Nanobody Swaps Against a Haloferula Thioester Hydrolase

The starting design is a nanobody that uses its three CDR loops and part of its framework to sit against a mostly helical patch of the target, a YbgC/YbaW family acyl-CoA thioester hydrolase from Haloferula. All structures and binding effects here are computed, not measured.

Target sequence: MNTPAIEIQHLVEFHETDMAGIVHFSNFFRYMEKCEHALARQLDPTGTHFSPESESLWPRVHASCDFHSPARFGDILIIRQFVTRIGDRSITYRFEIQEKAHLCMVATGQLVLAHAKKVHGVLQPQPLPDAIRSLLEPLRIDH

Starting nanobody: EVQLVESGGGVVQPGGSLRLSCVASRIDVRLYVTAWYRQTPGNQRDWLATILVDGRTAYADSVKGRFTVSRDNAKNTVYLQMNSLRPEDTALYYCRDLTKGYWGQGTLVTVSS

Co-folded model of the target and the binder:
């Protein structure tokens, strides 16, 4: 039904697994961030808005993940990112992480990014840059 | 260096149509995101439409269903087809490269009887 903003694949490496032989839950946040950075590179290749050199800062103000089935060493994960909300000062991304061989849902997650700039050493919330809003609108899914 | 040139503006009666063109130089429209904006005197530029590299589009509510953005890669050109024009569509229309932030010079559209 909904087209993801981006889809990437990730091969699970041994060091990502735990004593139970499955991907340690904390790595799913890293998978989401990997996908988020891939989207940022696609949308903002010069780094005007999402790079360390930008005046814009994007603190995460919420991160969550629900775990539905295990992933194991050698699995290929399909990570899909969706733009679900474009707020006045924030962006909400949803993620679906699926195992490629059996097409089972491994995890679903959410990240909320806020736009800020440093003013006198303190992060101050700012409205989304118009250019960022305009870039994300074609990617936004209708609920 | 990089230039965006709008054309196709003019005077049209309410209900009429115009097609605006945005010709890019020194950038490849296949690799950059283009958006259309308009500005009335004394106001900020209002976003109207965006076309992404992969062809996905979005429109402001005020123009949805009446305006269509498209791209011709062979001509390095982005278009804004404007139908069912209303007097409130009278404005200076700009194209913008969202990737690097370049603006065109604008083309005037006047809708009056």
């Amino acid at each position: 039904m909904n087209t993801p903003a981006i889809e990437i694949q990730h091969l699970v490496e041994f060091h990502e697994t735990d004593m139970a032989g499955i991907v340690h839950f904390s790595n799913f946040f890293r998978y989401m961030e990997k996908c988020e950075h891939a989207l940022a590179r696609q949308l903002d290749p010069t780094g005007t808005h999402f790079s360390p050199e930008s005046e814009s800062l994007w603190p995460r103000v919420h991160a969550s993940c629900d775990f539905h089935s295990p992933a194991r060493f050698g699995d290929i994960l399909i990570i899909r990112q969706f733009v679900t909300r474009i707020g006045d000062r924030s962006i909400t991304y949803r993620f679906e992480i699926q195992e490629k061989a059996h097409l089972c849902m491994v995890a679903t997650g959410q990240l909320v990014l806020a736009h800020a700039k440093k003013v006198h050493g303190v992060l101050q919330p700012q409205p989304l840059p118009d250019a960022i809003r305009s870039l994300l609108e074609p990617l936004r899914i209708d609920h | 260096e990089v230039q965006l040139v709008e054309s196709g503006g003019g005077v049209v009666q309410p209900g009429g149509s115009l097609r605006l063109s945005c010709v890019a130089s020194r950038i490849d429209v296949r690799l950059y995101v283009t958006a259309w904006y308009r500005q009335t005197p004394g106001n900020q530029r209002d976003w109207l439409a965006t076309i992404l590299v992969d062809g996905r589009t979005a429109y402001a509510d005020s123009v949805k269903g009446r305006f269509t953005v498209s791209r011709d890669n062979a001509k390095n050109t982005v278009y804004l087809q404007m139908n069912s024009l209303r007097p409130e569509d009278t404005a200076l229309y700009y194209c913008r490269d969202l990737t690097k932030g370049y603006w065109g010079q604008g083309t005037l559209v006047t809708v009056s009887s």

Numbering is sequential along each chain, not by an antibody scheme. The nanobody lies along the target's D130 to L139 stretch, with framework Y37 hydrogen-bonding to target D130 and S134 and framework W47 resting on target E137. Each round swaps nanobody residues in the template, the best design so far, and is judged against it.

Problem. K100 in CDR3 rests on target T46. If K100R were adopted, would it be worth keeping?

Solution. Yes, predicted binding improves, and K100R enters the template. The arginine keeps the positive charge but makes no steady contact in this model, so the contacts do not explain the gain.

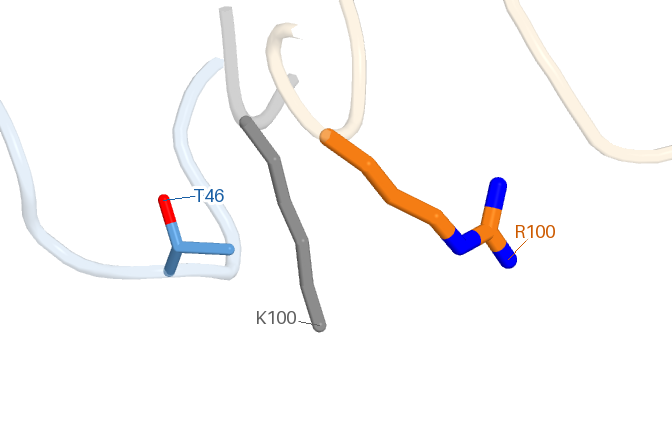
K100R beside target T46, with the old side chain gray, the new one orange and target residues blue. Throughout, dashed lines are the polar contacts of just the one model drawn; only those that persist from model to model count as bonds in the text.

Problem. R56 in CDR2 hydrogen-bonds to the backbone of target P4 and lies against target L139. Determine whether binding rises after R56Q.

Solution. No, it is predicted to fall sharply, and the model cannot place the nanobody reliably. Glutamine is shorter and neutral, and probably cannot both cover the leucine and reach the backbone.

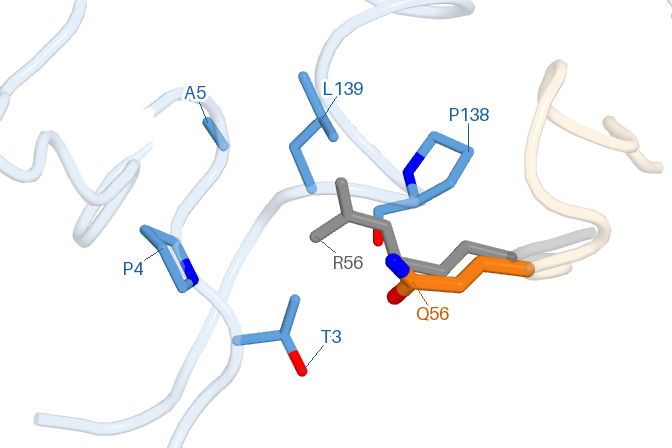
R56Q overlaid on the template's pose, near target P4, A5 and L139.

Problem. L52 in CDR2 nestles against target P138 and L139. True or false: L52K would cost the nanobody some binding.

Solution. True, the predicted loss is large, with no dependable binding position. Lysine likely suffers from bringing a charge onto a nonpolar patch.

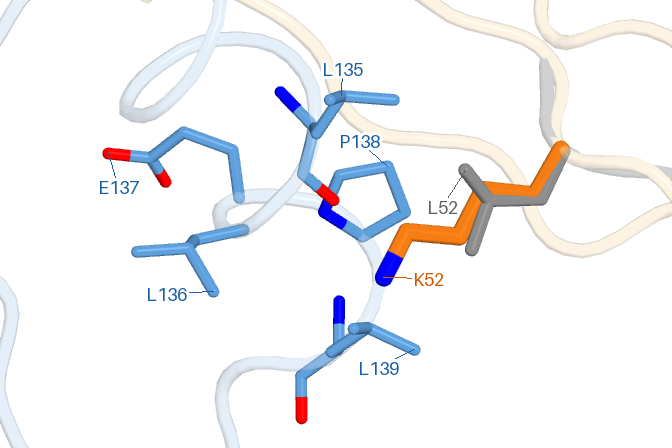
L52K overlaid on the template's pose, near target L135, P138 and L139.

Problem. L52 covers target P138 and L139, while R96 in CDR3 forms a salt bridge with target D130. Would L52V with R96F hurt how the nanobody sticks?

Solution. Yes, it is predicted to hurt badly, leaving the placement uncertain. Valine has less reach than leucine, and phenylalanine cannot pair with an acid. Either could be responsible.

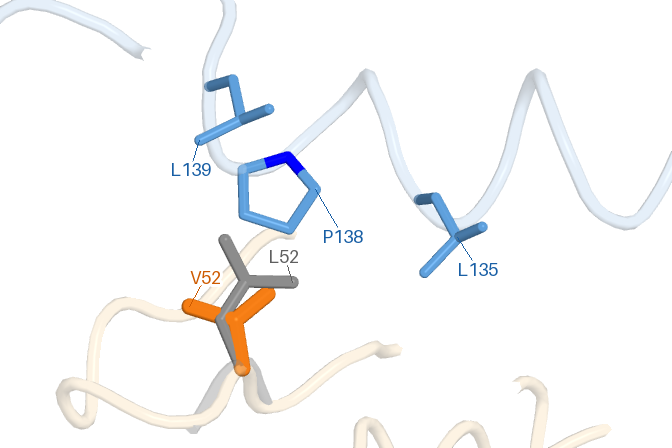
L52V overlaid on the template's pose, near target L135, P138 and L139.

Problem. A58 in CDR2 sits against target E137 and P138, and R96 pairs with target D130. Would A58S with R96L be worth keeping?

Solution. No, computed binding declines steeply and no convincing complex forms. Losing the salt bridge is a plausible cause, though serine also adds a hydroxyl to a close contact.

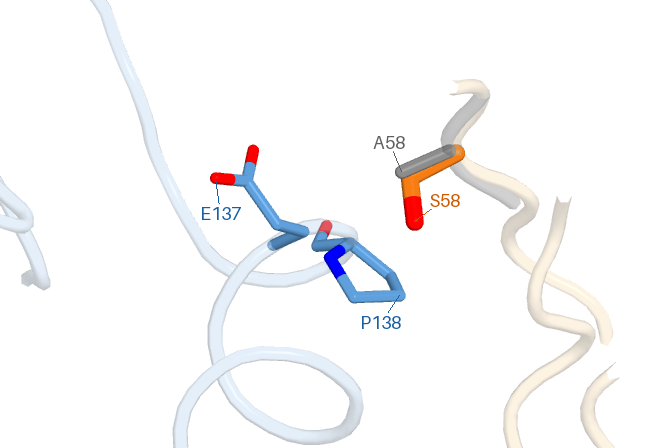
A58S overlaid on the template's pose, near target E137 and P138.

Problem. R56 touches target P4 and L139, and A58 touches target E137 and P138. Determine whether binding rises after R56Q with A58S.

Solution. No, the prediction falls a long way, without a settled arrangement. R56Q does this alone, so the round shows only that serine does not rescue it.

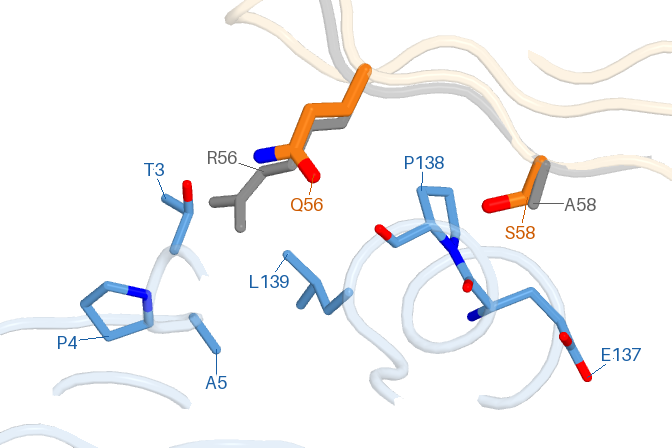
R56Q and A58S overlaid on the template's pose, near target P4, E137, P138 and L139.

Problem. L98 in CDR3 lies on target A131, S134 and L135. True or false: L98M would cost some binding.

Solution. True, much of the predicted binding is lost, and the docking becomes unreliable. Methionine is also nonpolar, which suggests that leucine's branched, less flexible shape matters against this helix.

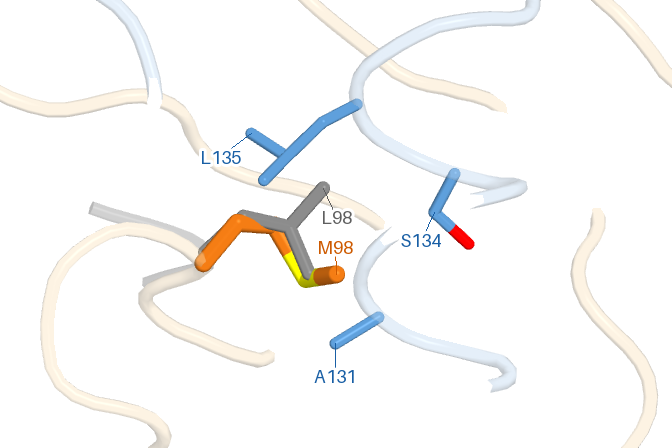
L98M beside target A131, S134 and L135.

Problem. L52 rests on target P138 and L139, and T57, also in CDR2, only grazes target P138. Would L52Y with T57N hurt binding?

Solution. Yes, the expected harm is large, and the model finds no trustworthy fit. Tyrosine's ring may crowd the space leucine fills, but an effect of asparagine cannot be excluded.

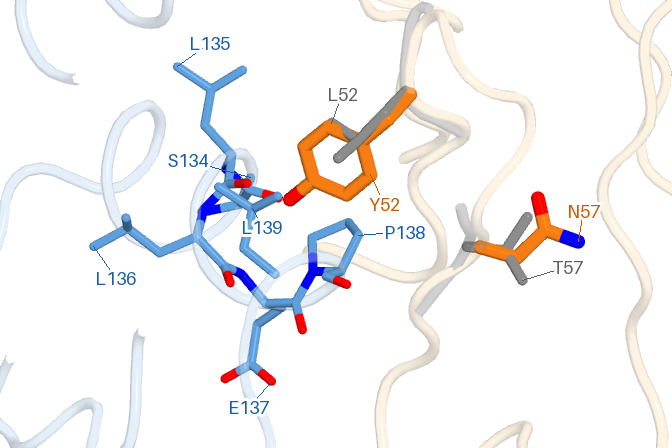
L52Y and T57N overlaid on the template's pose, near target S134 through L139.

Problem. V33 in CDR1 contacts target L135. T50 in CDR2 hydrogen-bonds to the backbone of target S134 and touches target P138. Would V33I with T50W be worth adopting?

Solution. No, modelled binding declines heavily, and the nanobody's position is left in doubt. Both swaps add bulk against the helix, and tryptophan also removes threonine's hydroxyl. Their effects cannot be separated.

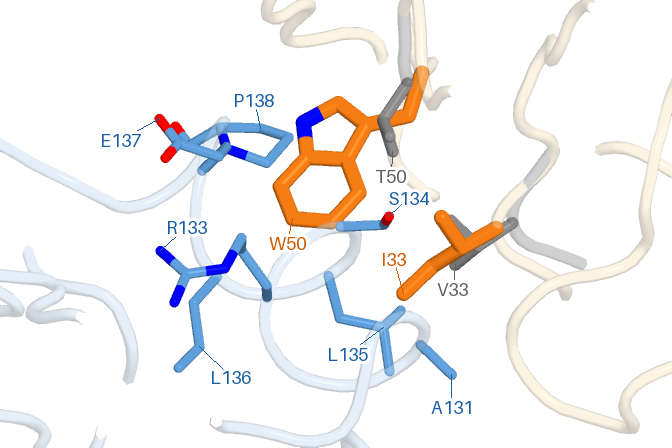
V33I and T50W overlaid on the template's pose, near target S134, L135 and P138.

Problem. L52 meets target P138 and L139, and R56 meets target P4 and L139. Determine whether binding rises after L52Y with R56V.

Solution. No, it drops sharply in the prediction, with no reliable placement. Valine's side chain cannot hydrogen-bond and tyrosine may be too bulky, so both contacts with target L139 may be disturbed.

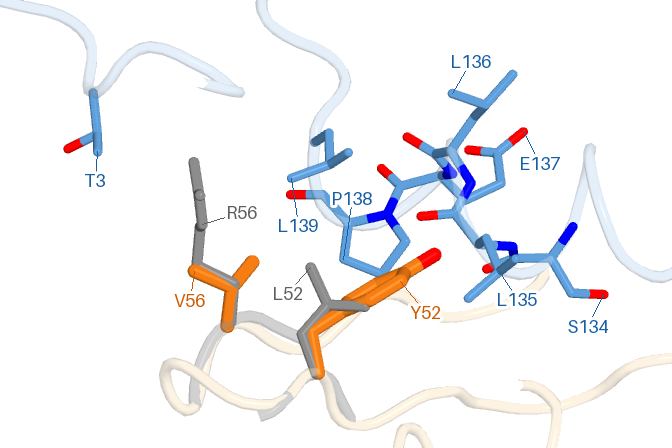
L52Y and R56V overlaid on the template's pose, near target T3, P138 and L139.

Problem. Neither V53 in CDR2 nor G101 in CDR3 touches the target steadily. True or false: V53T with G101D would cost some binding.

Solution. False, predicted binding improves, and both swaps join the template. T53 still makes no steady contact, but D101 rests on target H49. New hydrogen bonds link the backbone of nanobody L98 to target H49, and that of nanobody T99 to target T46 and T48. Replacing flexible glycine may settle CDR3 against this target loop, although neither swap is tested alone.

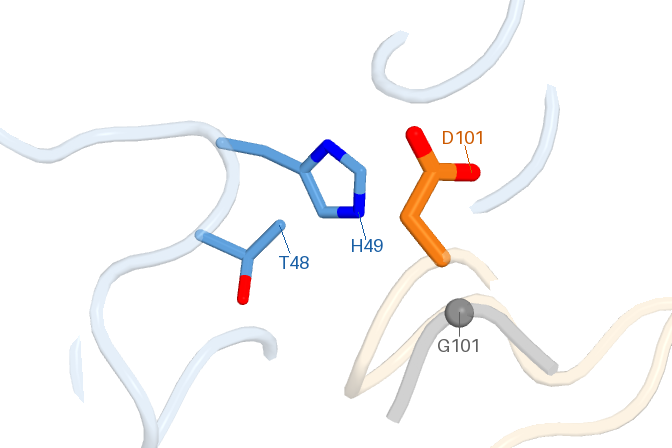
G101D beside target T48 and H49.

Problem. A58 fits against target E137 and P138. Would A58I hurt how the nanobody sticks?

Solution. Yes, it is predicted to hurt greatly, and no credible complex emerges. The gap probably has room for a methyl group but not for isoleucine.

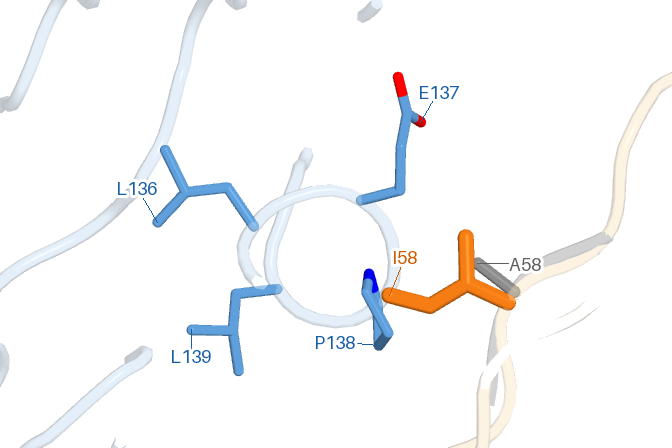
A58I overlaid on the template's pose, near target E137 and P138.

Problem. T99 in CDR3 leans on target P45, and its backbone hydrogen-bonds to target T46 and T48. Would T99S be worth keeping?

Solution. No, predicted binding declines, though not drastically. Serine keeps the contacts with target P45 and T46 but loses the bond to T48. Nanobody L98 and D101 let go of target H49, while nanobody W47 gains contact with target S134. Threonine's extra methyl may help hold CDR3 in shape.

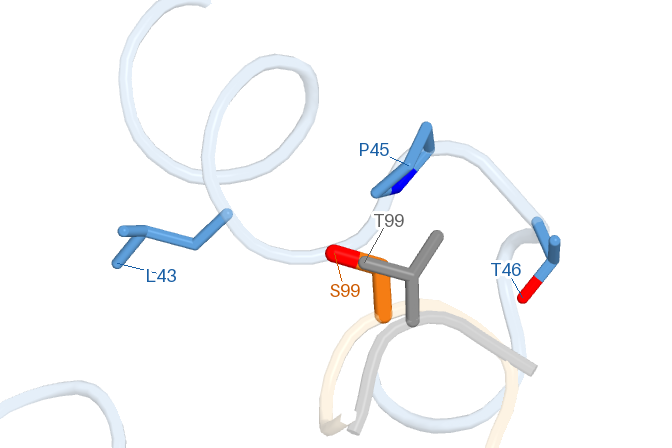
T99S beside target L43, P45 and T46.

Problem. T50 bonds to the backbone of target S134 and touches P138, and A58 abuts target E137 and P138. Determine whether binding rises after T50V with A58E.

Solution. No, computed binding falls steeply, and the fit is uncertain. Valine keeps threonine's shape without its hydroxyl, while glutamate adds bulk and negative charge beside target E137. Either might account for the loss.

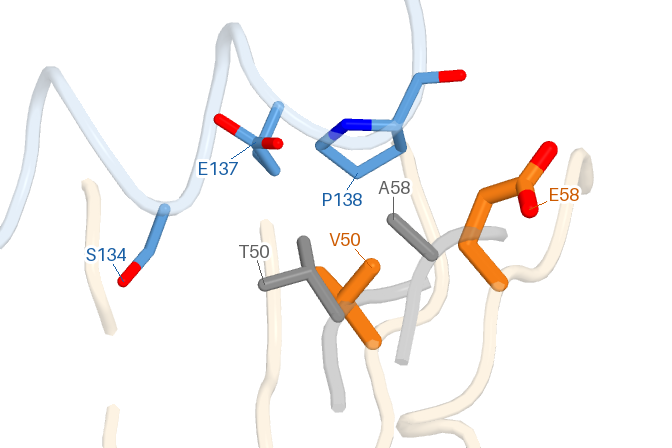
T50V and A58E beside target S134, E137 and P138.

Problem. In CDR1, Y32 has no steady target contact and V33 touches target L135. True or false: Y32I with V33S would cost some binding.

Solution. False, the nanobody is predicted to gain binding, and both swaps are kept. I32 makes no steady contact, and S33 only brushes target L135. Nanobody L52 now reaches L135, and nanobody R96 meets target A131. A smaller residue at 33 may let these neighbours settle closer, but the credit belongs to the pair. The contacts of nanobody L98 and D101 with target H49 disappear, so they seem dispensable.

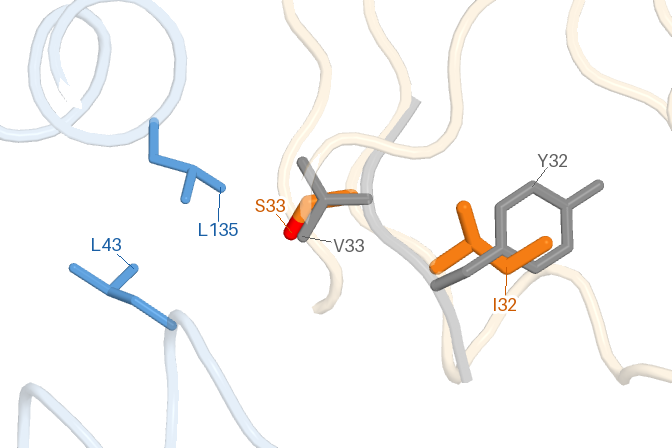
Y32I and V33S beside target L43 and L135.

This last template is the best design overall, carrying Y32I, V33S, V53T, K100R and G101D. Its predicted binding is far better than the start's, and its interface is modelled with confidence, with R100 now resting on target T46.

Final nanobody: EVQLVESGGGVVQPGGSLRLSCVASRIDVRLISTAWYRQTPGNQRDWLATILTDGRTAYADSVKGRFTVSRDNAKNTVYLQMNSLRPEDTALYYCRDLTRDYWGQGTLVTVSS

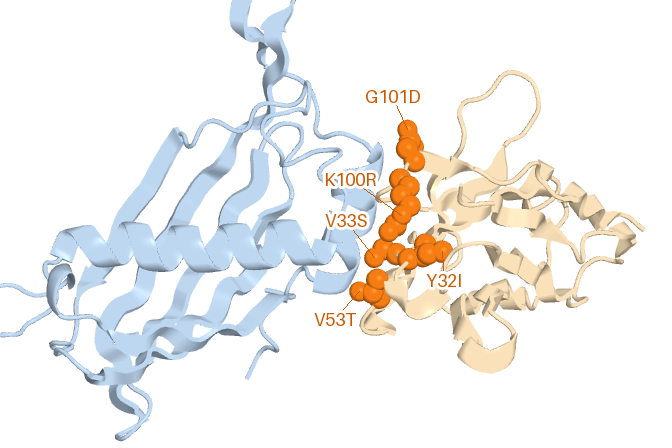
The final complex, with the target pale blue, the nanobody pale orange and side chains that differ from the start as orange spheres.

The predictions favor a binder that fits the target's D130 to L139 stretch closely. Swaps made singly support leucine at nanobody positions 52 and 98 over its nonpolar surface, arginine at 56 reaching the backbone of target P4 and A5, a small alanine at 58 beside target P138, and threonine at 99 against the target's P45 loop. Nanobody T50's hydroxyl at target S134 and R96's charge at target D130 also look worth preserving, though they are only changed alongside other swaps. Framework Y37 and W47 contribute contacts but go untested.

The models argue against charge at nanobody position 52, bulk at 58, a shorter neutral residue at 56, serine at 99 and even a mild change like methionine at 98. The predicted gains come from the rim of the interface, in rounds that leave the central side chains intact.